# Editing a nanobody against the BRCT domain of a bacterial DNA ligase

A surface that mixes oily side chains with charged ones poses a chemical problem: a binder must shield the nonpolar groups from water without stranding the charges beside them. The site considered here, on the BRCT domain of DNA ligase from Lactobacillus gasseri, is such a surface. Its helices and loops present phenylalanine and isoleucine among aspartate, glutamate and lysine.

Target sequence: APDNFFKEKTVVLTGKLSDFTRSEFTKKLQDLGAKVTGSVSKKTDYLIYGADAGSKKDKAEKLQVPMLTEQEAIAKIEK

Starting nanobody (VHH): DVQLVESGGGLVQAGGSLRLSCAASGFNLRTNYEYWGRQAPGKGREWVSGINLRIGRIAYASSVKGRFTISRDNAKNTLYLQMNNLKPEDTALYYCARVESLRSMSFTHYWGQGTQVTVSS

Backbone model:
Amino acid sequence: APDNFFKEKTVVLTGKLSDFTRSEFTKKLQDLGAKVTGSVSKKTDYLIYGADAGSKKDKAEKLQVPMLTEQEAIAKIEK
Amino acid sequence: DVQLVESGGGLVQAGGSLRLSCAASGFNLRTNYEYWGRQAPGKGREWVSGINLRIGRIAYASSVKGRFTISRDNAKNTLYLQMNNLKPEDTALYYCARVESLRSMSFTHYWGQGTQVTVSS
Repeated sequence: APDNFFKEKTVVLTGKLSDFTRSEFTKKLQDLGAKVTGSVSKKTDYLIYGADAGSKKDKAEKLQVPMLTEQEAIAKIEK
Repeated sequence: DVQLVESGGGLVQAGGSLRLSCAASGFNLRTNYEYWGRQAPGKGREWVSGINLRIGRIAYASSVKGRFTISRDNAKNTLYLQMNNLKPEDTALYYCARVESLRSMSFTHYWGQGTQVTVSS
């Protein structure tokens, strides 16, 4: 496909993941062309969250940043 | 060759049941995660249910919890999805997927072609 879901997207990964390590997930997202950052802002395209996501989930809600659970994000990966 | 083949789809009345199967071949024992996804026409891919094969953890999307059951036959290397009390909104192409962490810093994702489920009112 010409583009994948995460290519050139700014993504924040937060909370306790249940199925994958944060390192694995971060590396996969980066391999797909995403920019993985530590802070939610208006420029964040997606928040990917696990358990106990805390203040970053609240901030994403406030800023109307789209949110995906770990599992929802996995299903969006095309490669 | 890595291959995932889904079967068991079809046309069913609302309230009915179907059992989907996903036969896998060419995979090694390092598969970490298996799941069912679905895609309705004009919509993005939706995660339905998955199994973490290392710890046996099973999870479901809220929209299917209590109606769908994921299971696995290790001897046949086959993943199942029992779908009960089907609703028109369950209409979609259902596909199985596997995630293998064969490389140290990333994972590889495999999908089948899918099997169509159509739920009529």

All structures and effects on binding were computed with a model, not measured. Each trial made one edit to the template, meaning the best design so far, and was compared with it. Residues are numbered sequentially along each chain, not by an antibody scheme.

Trial 1. N52F, in CDR2, gave a poorer predicted binder. N52 had hydrogen bonded to target D19, which phenylalanine's side chain cannot do. The ring instead lay against target S18, E70, Q71 and I74 in a shifted pose, and binder Y33 left target D19 and F20 for Q71. The new packing apparently did not repay those losses, and the edit was dropped.

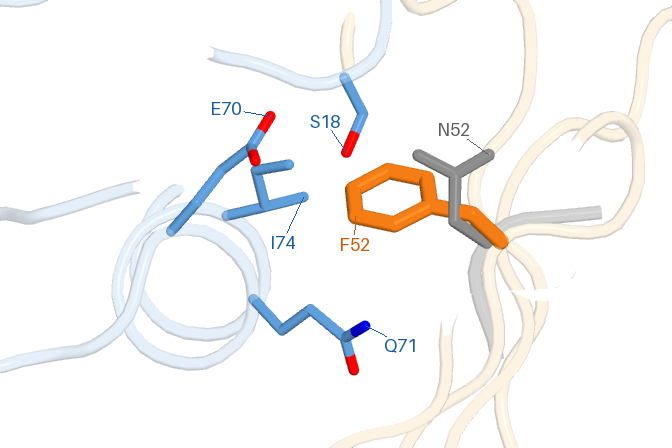
N52F near target S18, E70, Q71 and I74, with the old binder laid onto the new pose (old side chain gray, new one orange, target residues blue). In every panel, a dashed line is a polar contact in that particular model; the discussion ignores those that don't recur across predictions.

Trial 2. R57K, also in CDR2, was predicted to be neutral. Arginine had formed a hydrogen bond with target S18 and a salt bridge with D19. Lysine kept the charge but neither contact, and its backbone bonded to target Q71 as the binder moved. Fresh contacts, including binder W47 against target E72, may have compensated. The template kept R57.

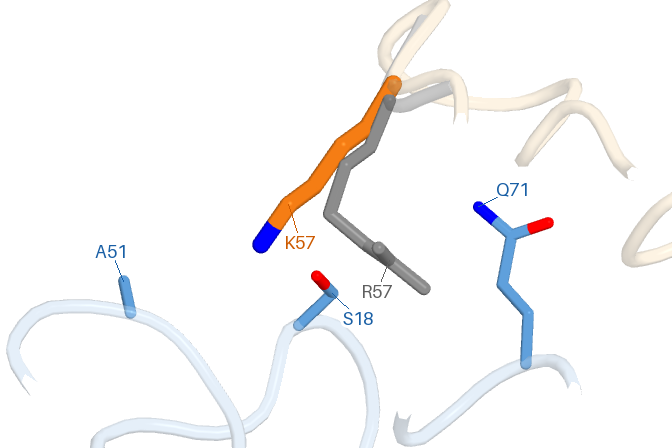
R57K with target S18, A51 and Q71, the old binder overlaid on the new pose.

Trial 3. With Y35G, in CDR1, predicted affinity was much lower. The tyrosine had rested on target I74 and A75, and without it the binder could not be placed reliably. Glycine has no side chain, so it probably left this stretch of helix uncovered. Y35 stayed.

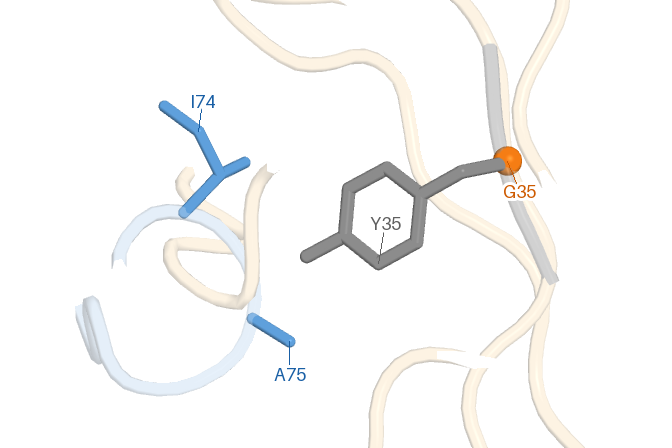
Y35G laid onto the earlier pose, beside target I74 and A75.

Trial 4. V99S, in CDR3, was predicted to be strongly deleterious and was set aside. Valine had made nonpolar contact with target F20, whereas the serine variant had no dependable binding orientation. A small hydroxyl side chain, well solvated in water, is plausibly a poor partner for that aromatic ring.

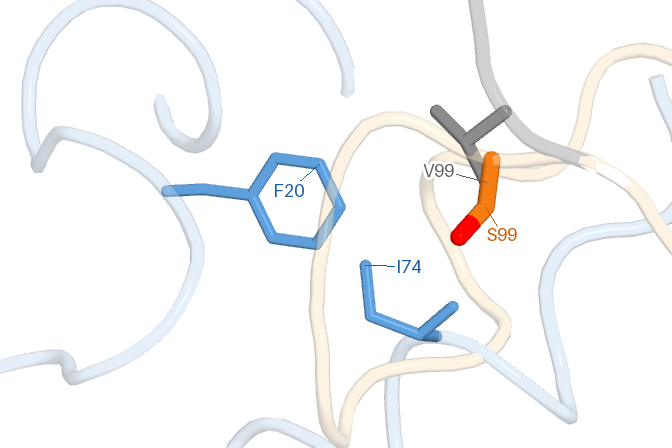
V99S laid onto the earlier pose, beside target F20 and I74.

Trial 5. Y33F, in CDR1, left predicted affinity about the same. Y33 had lain against target D19 and F20, while F33 met Q71 and I74 in an altered pose. Binder R57 lost its salt bridge to target D19, but binder R54 formed one, an exchange that may explain the even result. The template was unchanged.

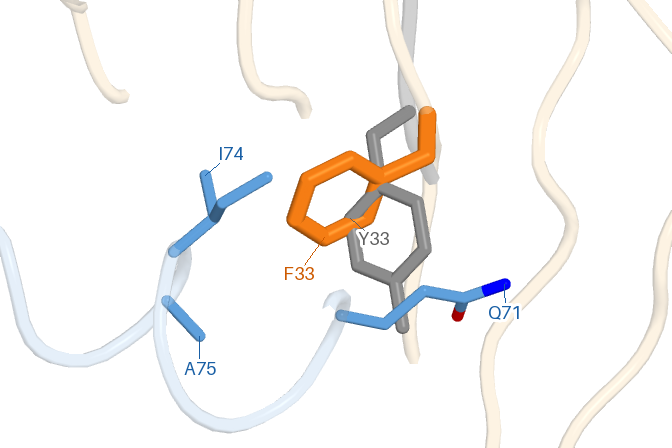
Y33F with target Q71, I74 and A75, the old binder overlaid on the new pose.

Trial 6. Y33T was predicted to be neutral and was not adopted. The binder shifted, and threonine hydrogen bonded to target Q71 in place of the ring's contacts with D19 and F20. Binder N32 gained a hydrogen bond to target D19. In this template, rearrangement seemed able to make up for losing the ring.

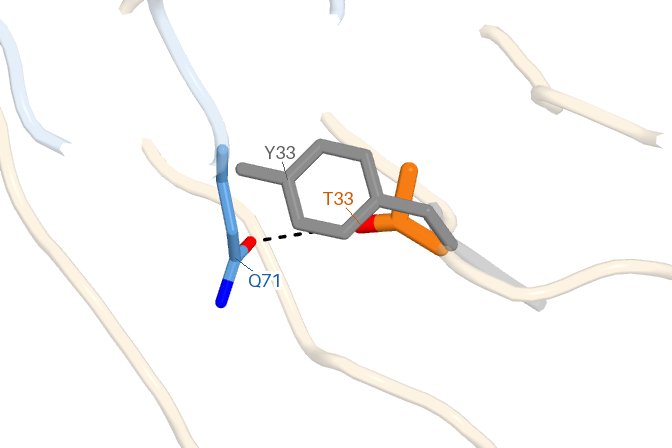
Y33T with target Q71, the old binder overlaid on the new pose.

Trial 7. F107V, in CDR3, produced a far poorer predicted binder. F107 had nestled among target F20, E24, K28, I74 and I77, with its backbone hydrogen bonded to K28. No reliable complex emerged with valine, which is probably too short to span the space between these helices. F107 was retained.

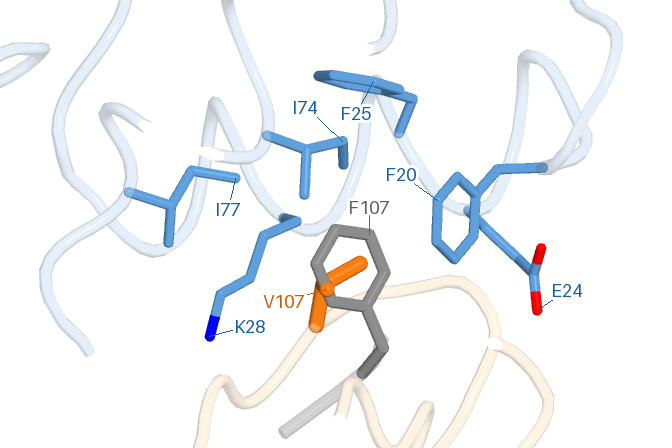
F107V laid onto the earlier pose, among target F20, E24, F25, K28, I74 and I77.

Trial 8. H109Y, further along CDR3, lowered predicted affinity sharply. Histidine had leaned on target I74 and I77, but the variant's placement was uncertain, leaving no new contacts to interpret. The larger ring may have crowded this nonpolar spot. The edit was discarded.

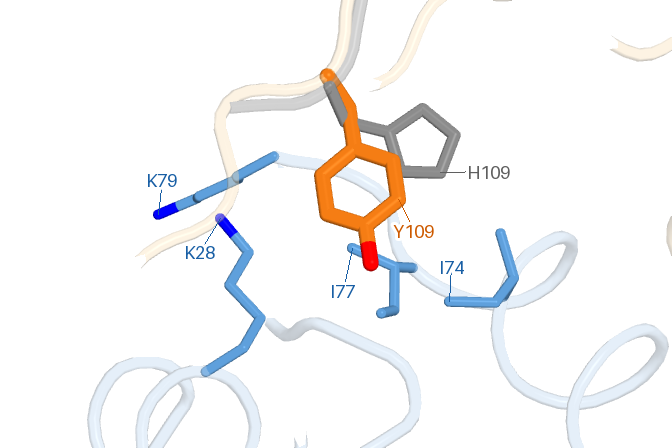
H109Y laid onto the earlier pose, near target K28, I74, I77 and K79.

Trial 9. N32I, in CDR1, gave a far better predicted binder. Asparagine had made no lasting contact, whereas isoleucine packed against target F20. Binder Y33 gained a hydrogen bond to target D19, binder R54 a salt bridge to target E24, and binder R57 packing against target S18. Binder S101 lost its bond to target E24, and binder H109 its packing on target I74. Covering F20 with a nonpolar side chain likely helped, both directly and by settling the nearby polar contacts. This variant became the template.

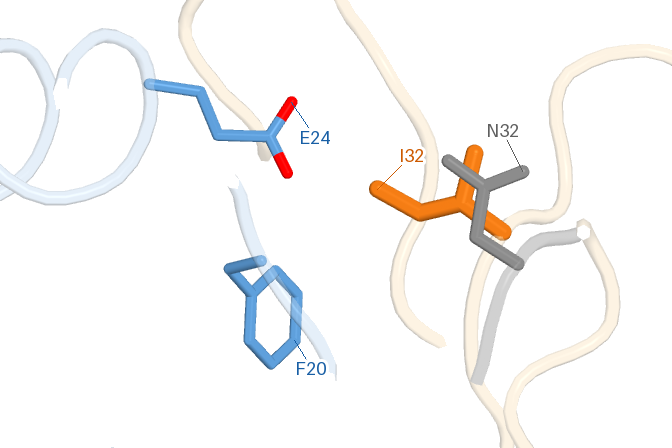
N32I with target F20 and E24.

Trial 10. R54D, in CDR2, was predicted to be highly deleterious. Arginine had bonded to the backbone of target D19 and paired with E24, and the aspartate variant found no convincing pose. Reversing the charge presumably replaced attraction with repulsion at this acidic patch, while also shortening the side chain's reach. R54 stayed.

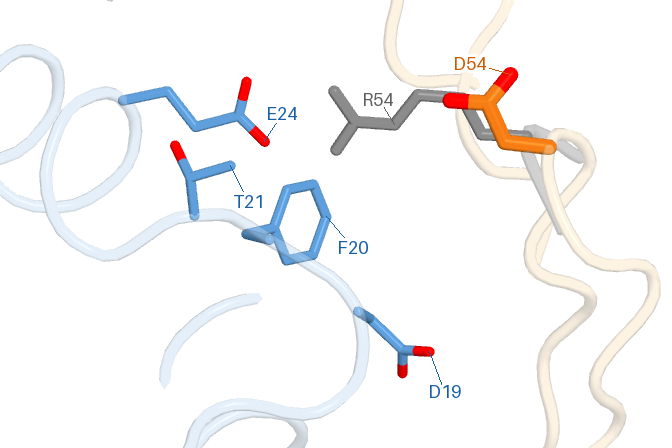
R54D laid onto the earlier pose, near target D19, F20, T21 and E24.

Trial 11. Predicted affinity was higher with H109V. In the current template, histidine had hydrogen bonded to the backbone of target I74 and rested on I77. Valine only grazed target I74, I77, E78 and K79, so the contacts did not explain the gain. A compact nonpolar group may fit more easily here, consistent with the tyrosine result. H109V joined N32I in the template.

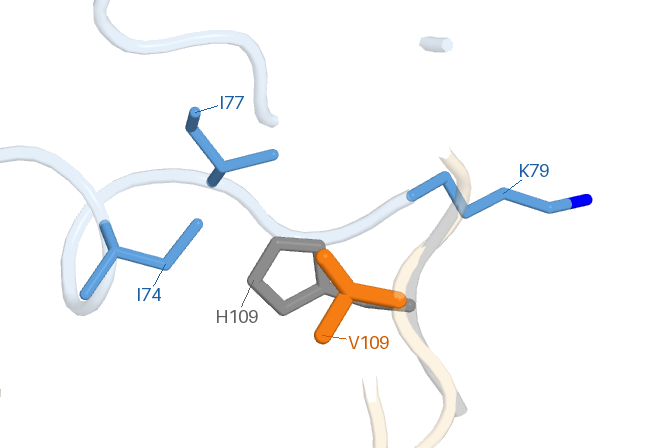
H109V with target I74, I77 and K79.

Trial 12. F107Y made a much poorer predicted binder. Tyrosine kept the backbone bond to target K28 and the packing on K28 and I77, but lost F20, E24 and I74. A new hydrogen bond from binder N52 to target D19 did not offset this. The added hydroxyl probably fitted badly in a snug, largely nonpolar pocket, and the edit was dropped.

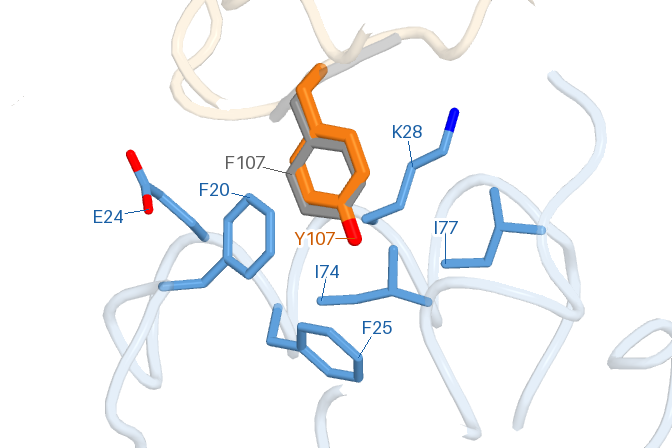
F107Y among target F20, E24, F25, K28, I74 and I77.

Trial 13. For Y35N, predicted affinity was far lower. Tyrosine had hydrogen bonded to the backbone of target I74 while covering A75, and the variant could not be positioned with confidence. Asparagine can donate hydrogen bonds too, but likely lacked the necessary reach and flat packing surface. The template kept Y35.

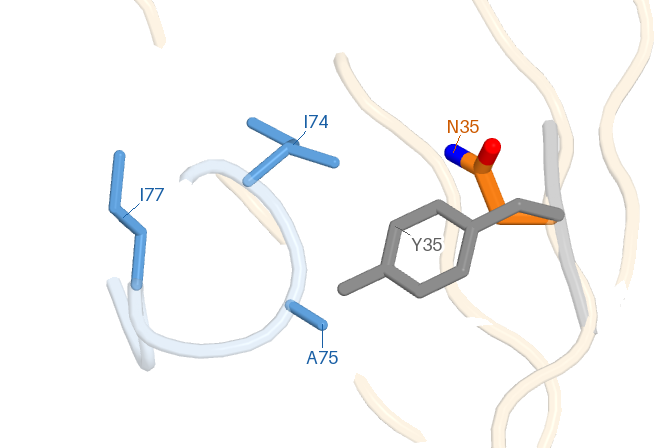
Y35N laid onto the earlier pose, beside target I74, A75 and I77.

Trial 14. M105G, in CDR3, was predicted to be beneficial. Methionine had only brushed target E24 and K27, and glycine did the same, but nearby binder F107 gained contact with target F25. Removing a little-used side chain, or freeing the backbone, may have let the loop seat that ring more deeply. M105G was carried forward with N32I and H109V.

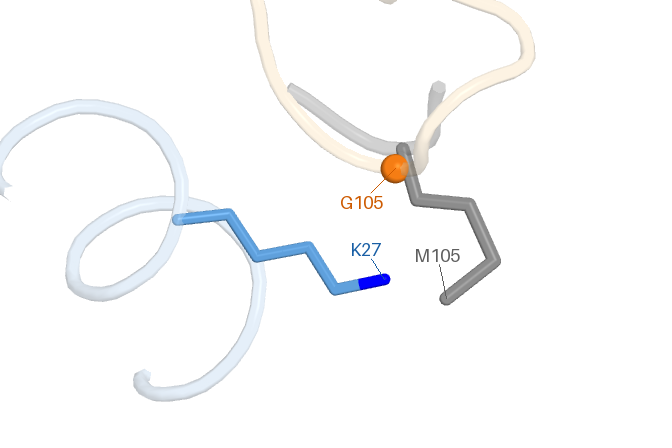
M105G with target K27.

Trial 15. N52Y was predicted to be severely deleterious. Asparagine had bonded to the backbone of target S18 and sat against D19, while the tyrosine variant yielded no trustworthy pose. Together with N52F, this suggested that the target loop suited a small polar partner better than a bulky ring. N52 was retained.

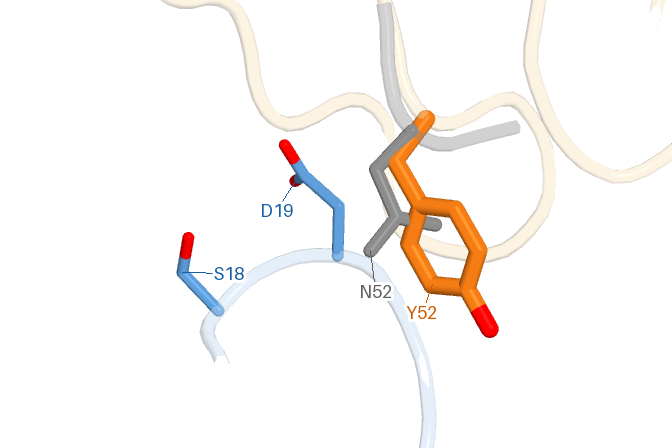
N52Y laid onto the earlier pose, beside target S18 and D19.

Trial 16. T108V, in CDR3, made no appreciable difference to predicted affinity. Both side chains only skimmed target K28 and K79, although binder F107 lost its contact with target F25. Exchanging a hydroxyl for a methyl probably mattered little at so peripheral a position. The template stood.

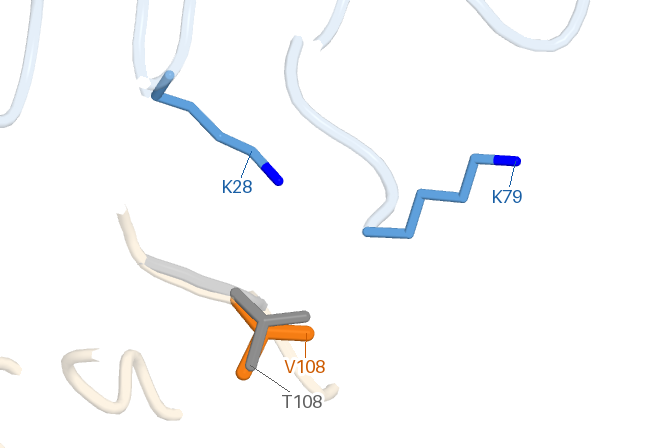
T108V with target K28 and K79.

Trial 17. T108S was predicted to be neutral. Serine kept the hydroxyl, shed the methyl and made the same glancing contact with target K28 and K79. Taken with the valine result, neither of threonine's groups appeared essential. The edit was not carried forward.

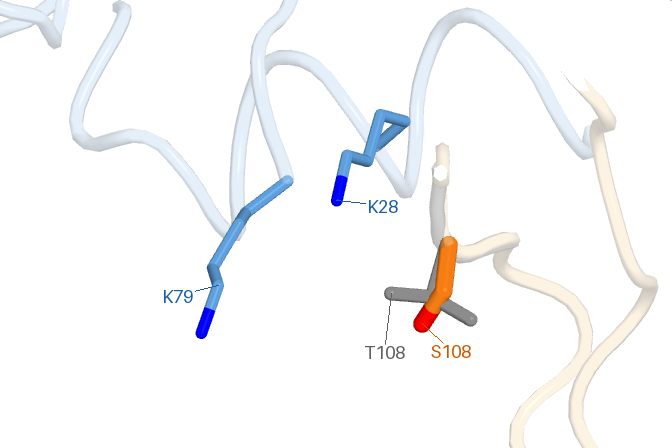
T108S with target K28 and K79.

Trial 18. F107W lowered predicted affinity. Tryptophan preserved most of phenylalanine's contacts and added a hydrogen bond to the backbone of target E24. However, it lost target I74, and binder N52 no longer rested on target D19. The larger ring seemed to fit the pocket imperfectly despite the extra bond, so F107 stayed.

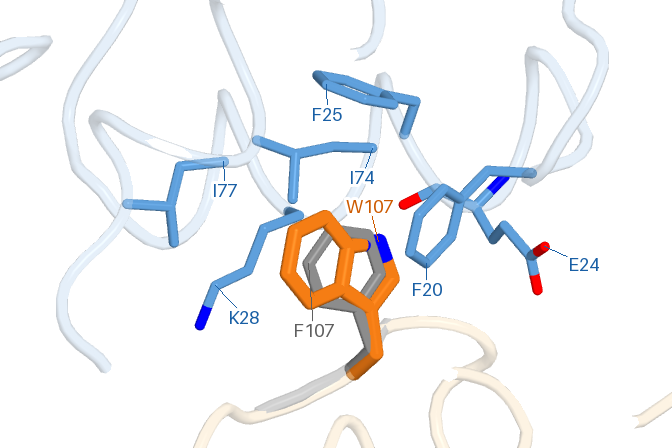
F107W among target F20, E24, F25, K28, I74 and I77.

Trial 19. Y35R resulted in a far poorer predicted binder. Arginine bonded to the backbone of target Q71, giving up tyrosine's contacts with I74 and A75. Binder framework residue R45 also lost its bond to the backbone of target K76 and its packing and salt bridge with E78. A flexible, charged side chain apparently could not replace the ring in supporting this side of the interface. The edit was discarded.

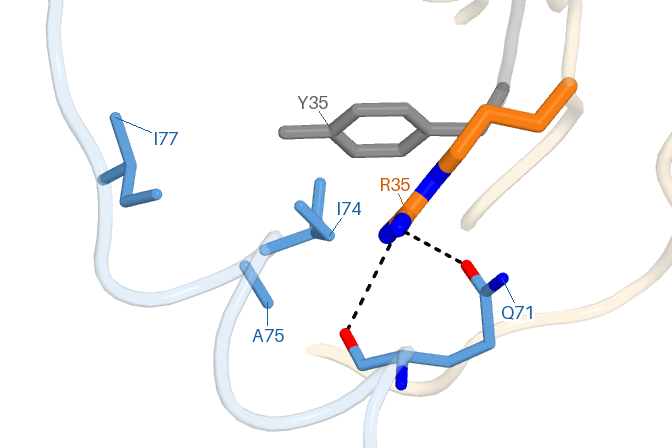
Y35R with target Q71, I74, A75 and I77.

The best design overall carried N32I, H109V and M105G. It was a far better predicted binder than the starting nanobody, and its interface was modelled with confidence.

Final sequence: DVQLVESGGGLVQAGGSLRLSCAASGFNLRTIYEYWGRQAPGKGREWVSGINLRIGRIAYASSVKGRFTISRDNAKNTLYLQMNNLKPEDTALYYCARVESLRSGSFTVYWGQGTQVTVSS

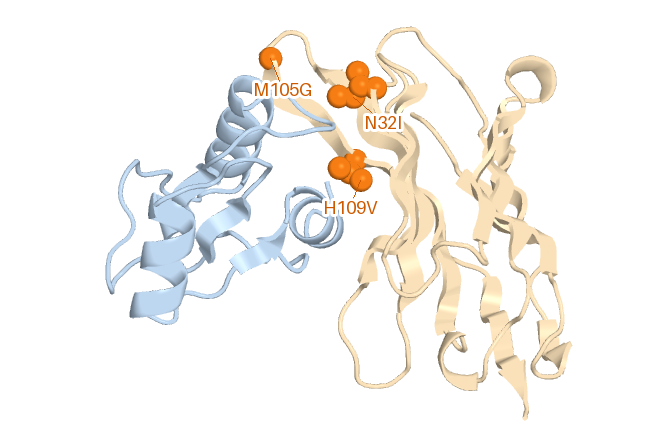
The whole final complex, with the target pale blue, the binder pale orange and the side chains that differ from the start as orange spheres.

For this target, the predictions favor closely fitted nonpolar cover over F20 and the neighboring helices. Binder I32, Y33 and V99 gathered around target F20, while binder F107 reached F20, F25, I74 and I77. Phenylalanine was preferred at 107 over valine, tyrosine and tryptophan. At binder position 35, tyrosine supplied both packing and a bond to the target backbone, and glycine, asparagine and arginine all fell far short.

Around that core, the predictions favor complementary polar groups. These include a small asparagine at binder position 52 and the arginines R54, R57 and R45, which paired with target E24, D19 and E78, respectively. Binder W47, S104, S106 and W111 also made contacts but, like R45, were never varied.

Within CDR3, the predictions favor glycine at 105 and a compact valine at 109, and tolerate valine or serine at 108. They argue against bulky rings at binder positions 52 and 109, a small polar residue at 99, and a negative charge at 54, opposite the target's acidic patch.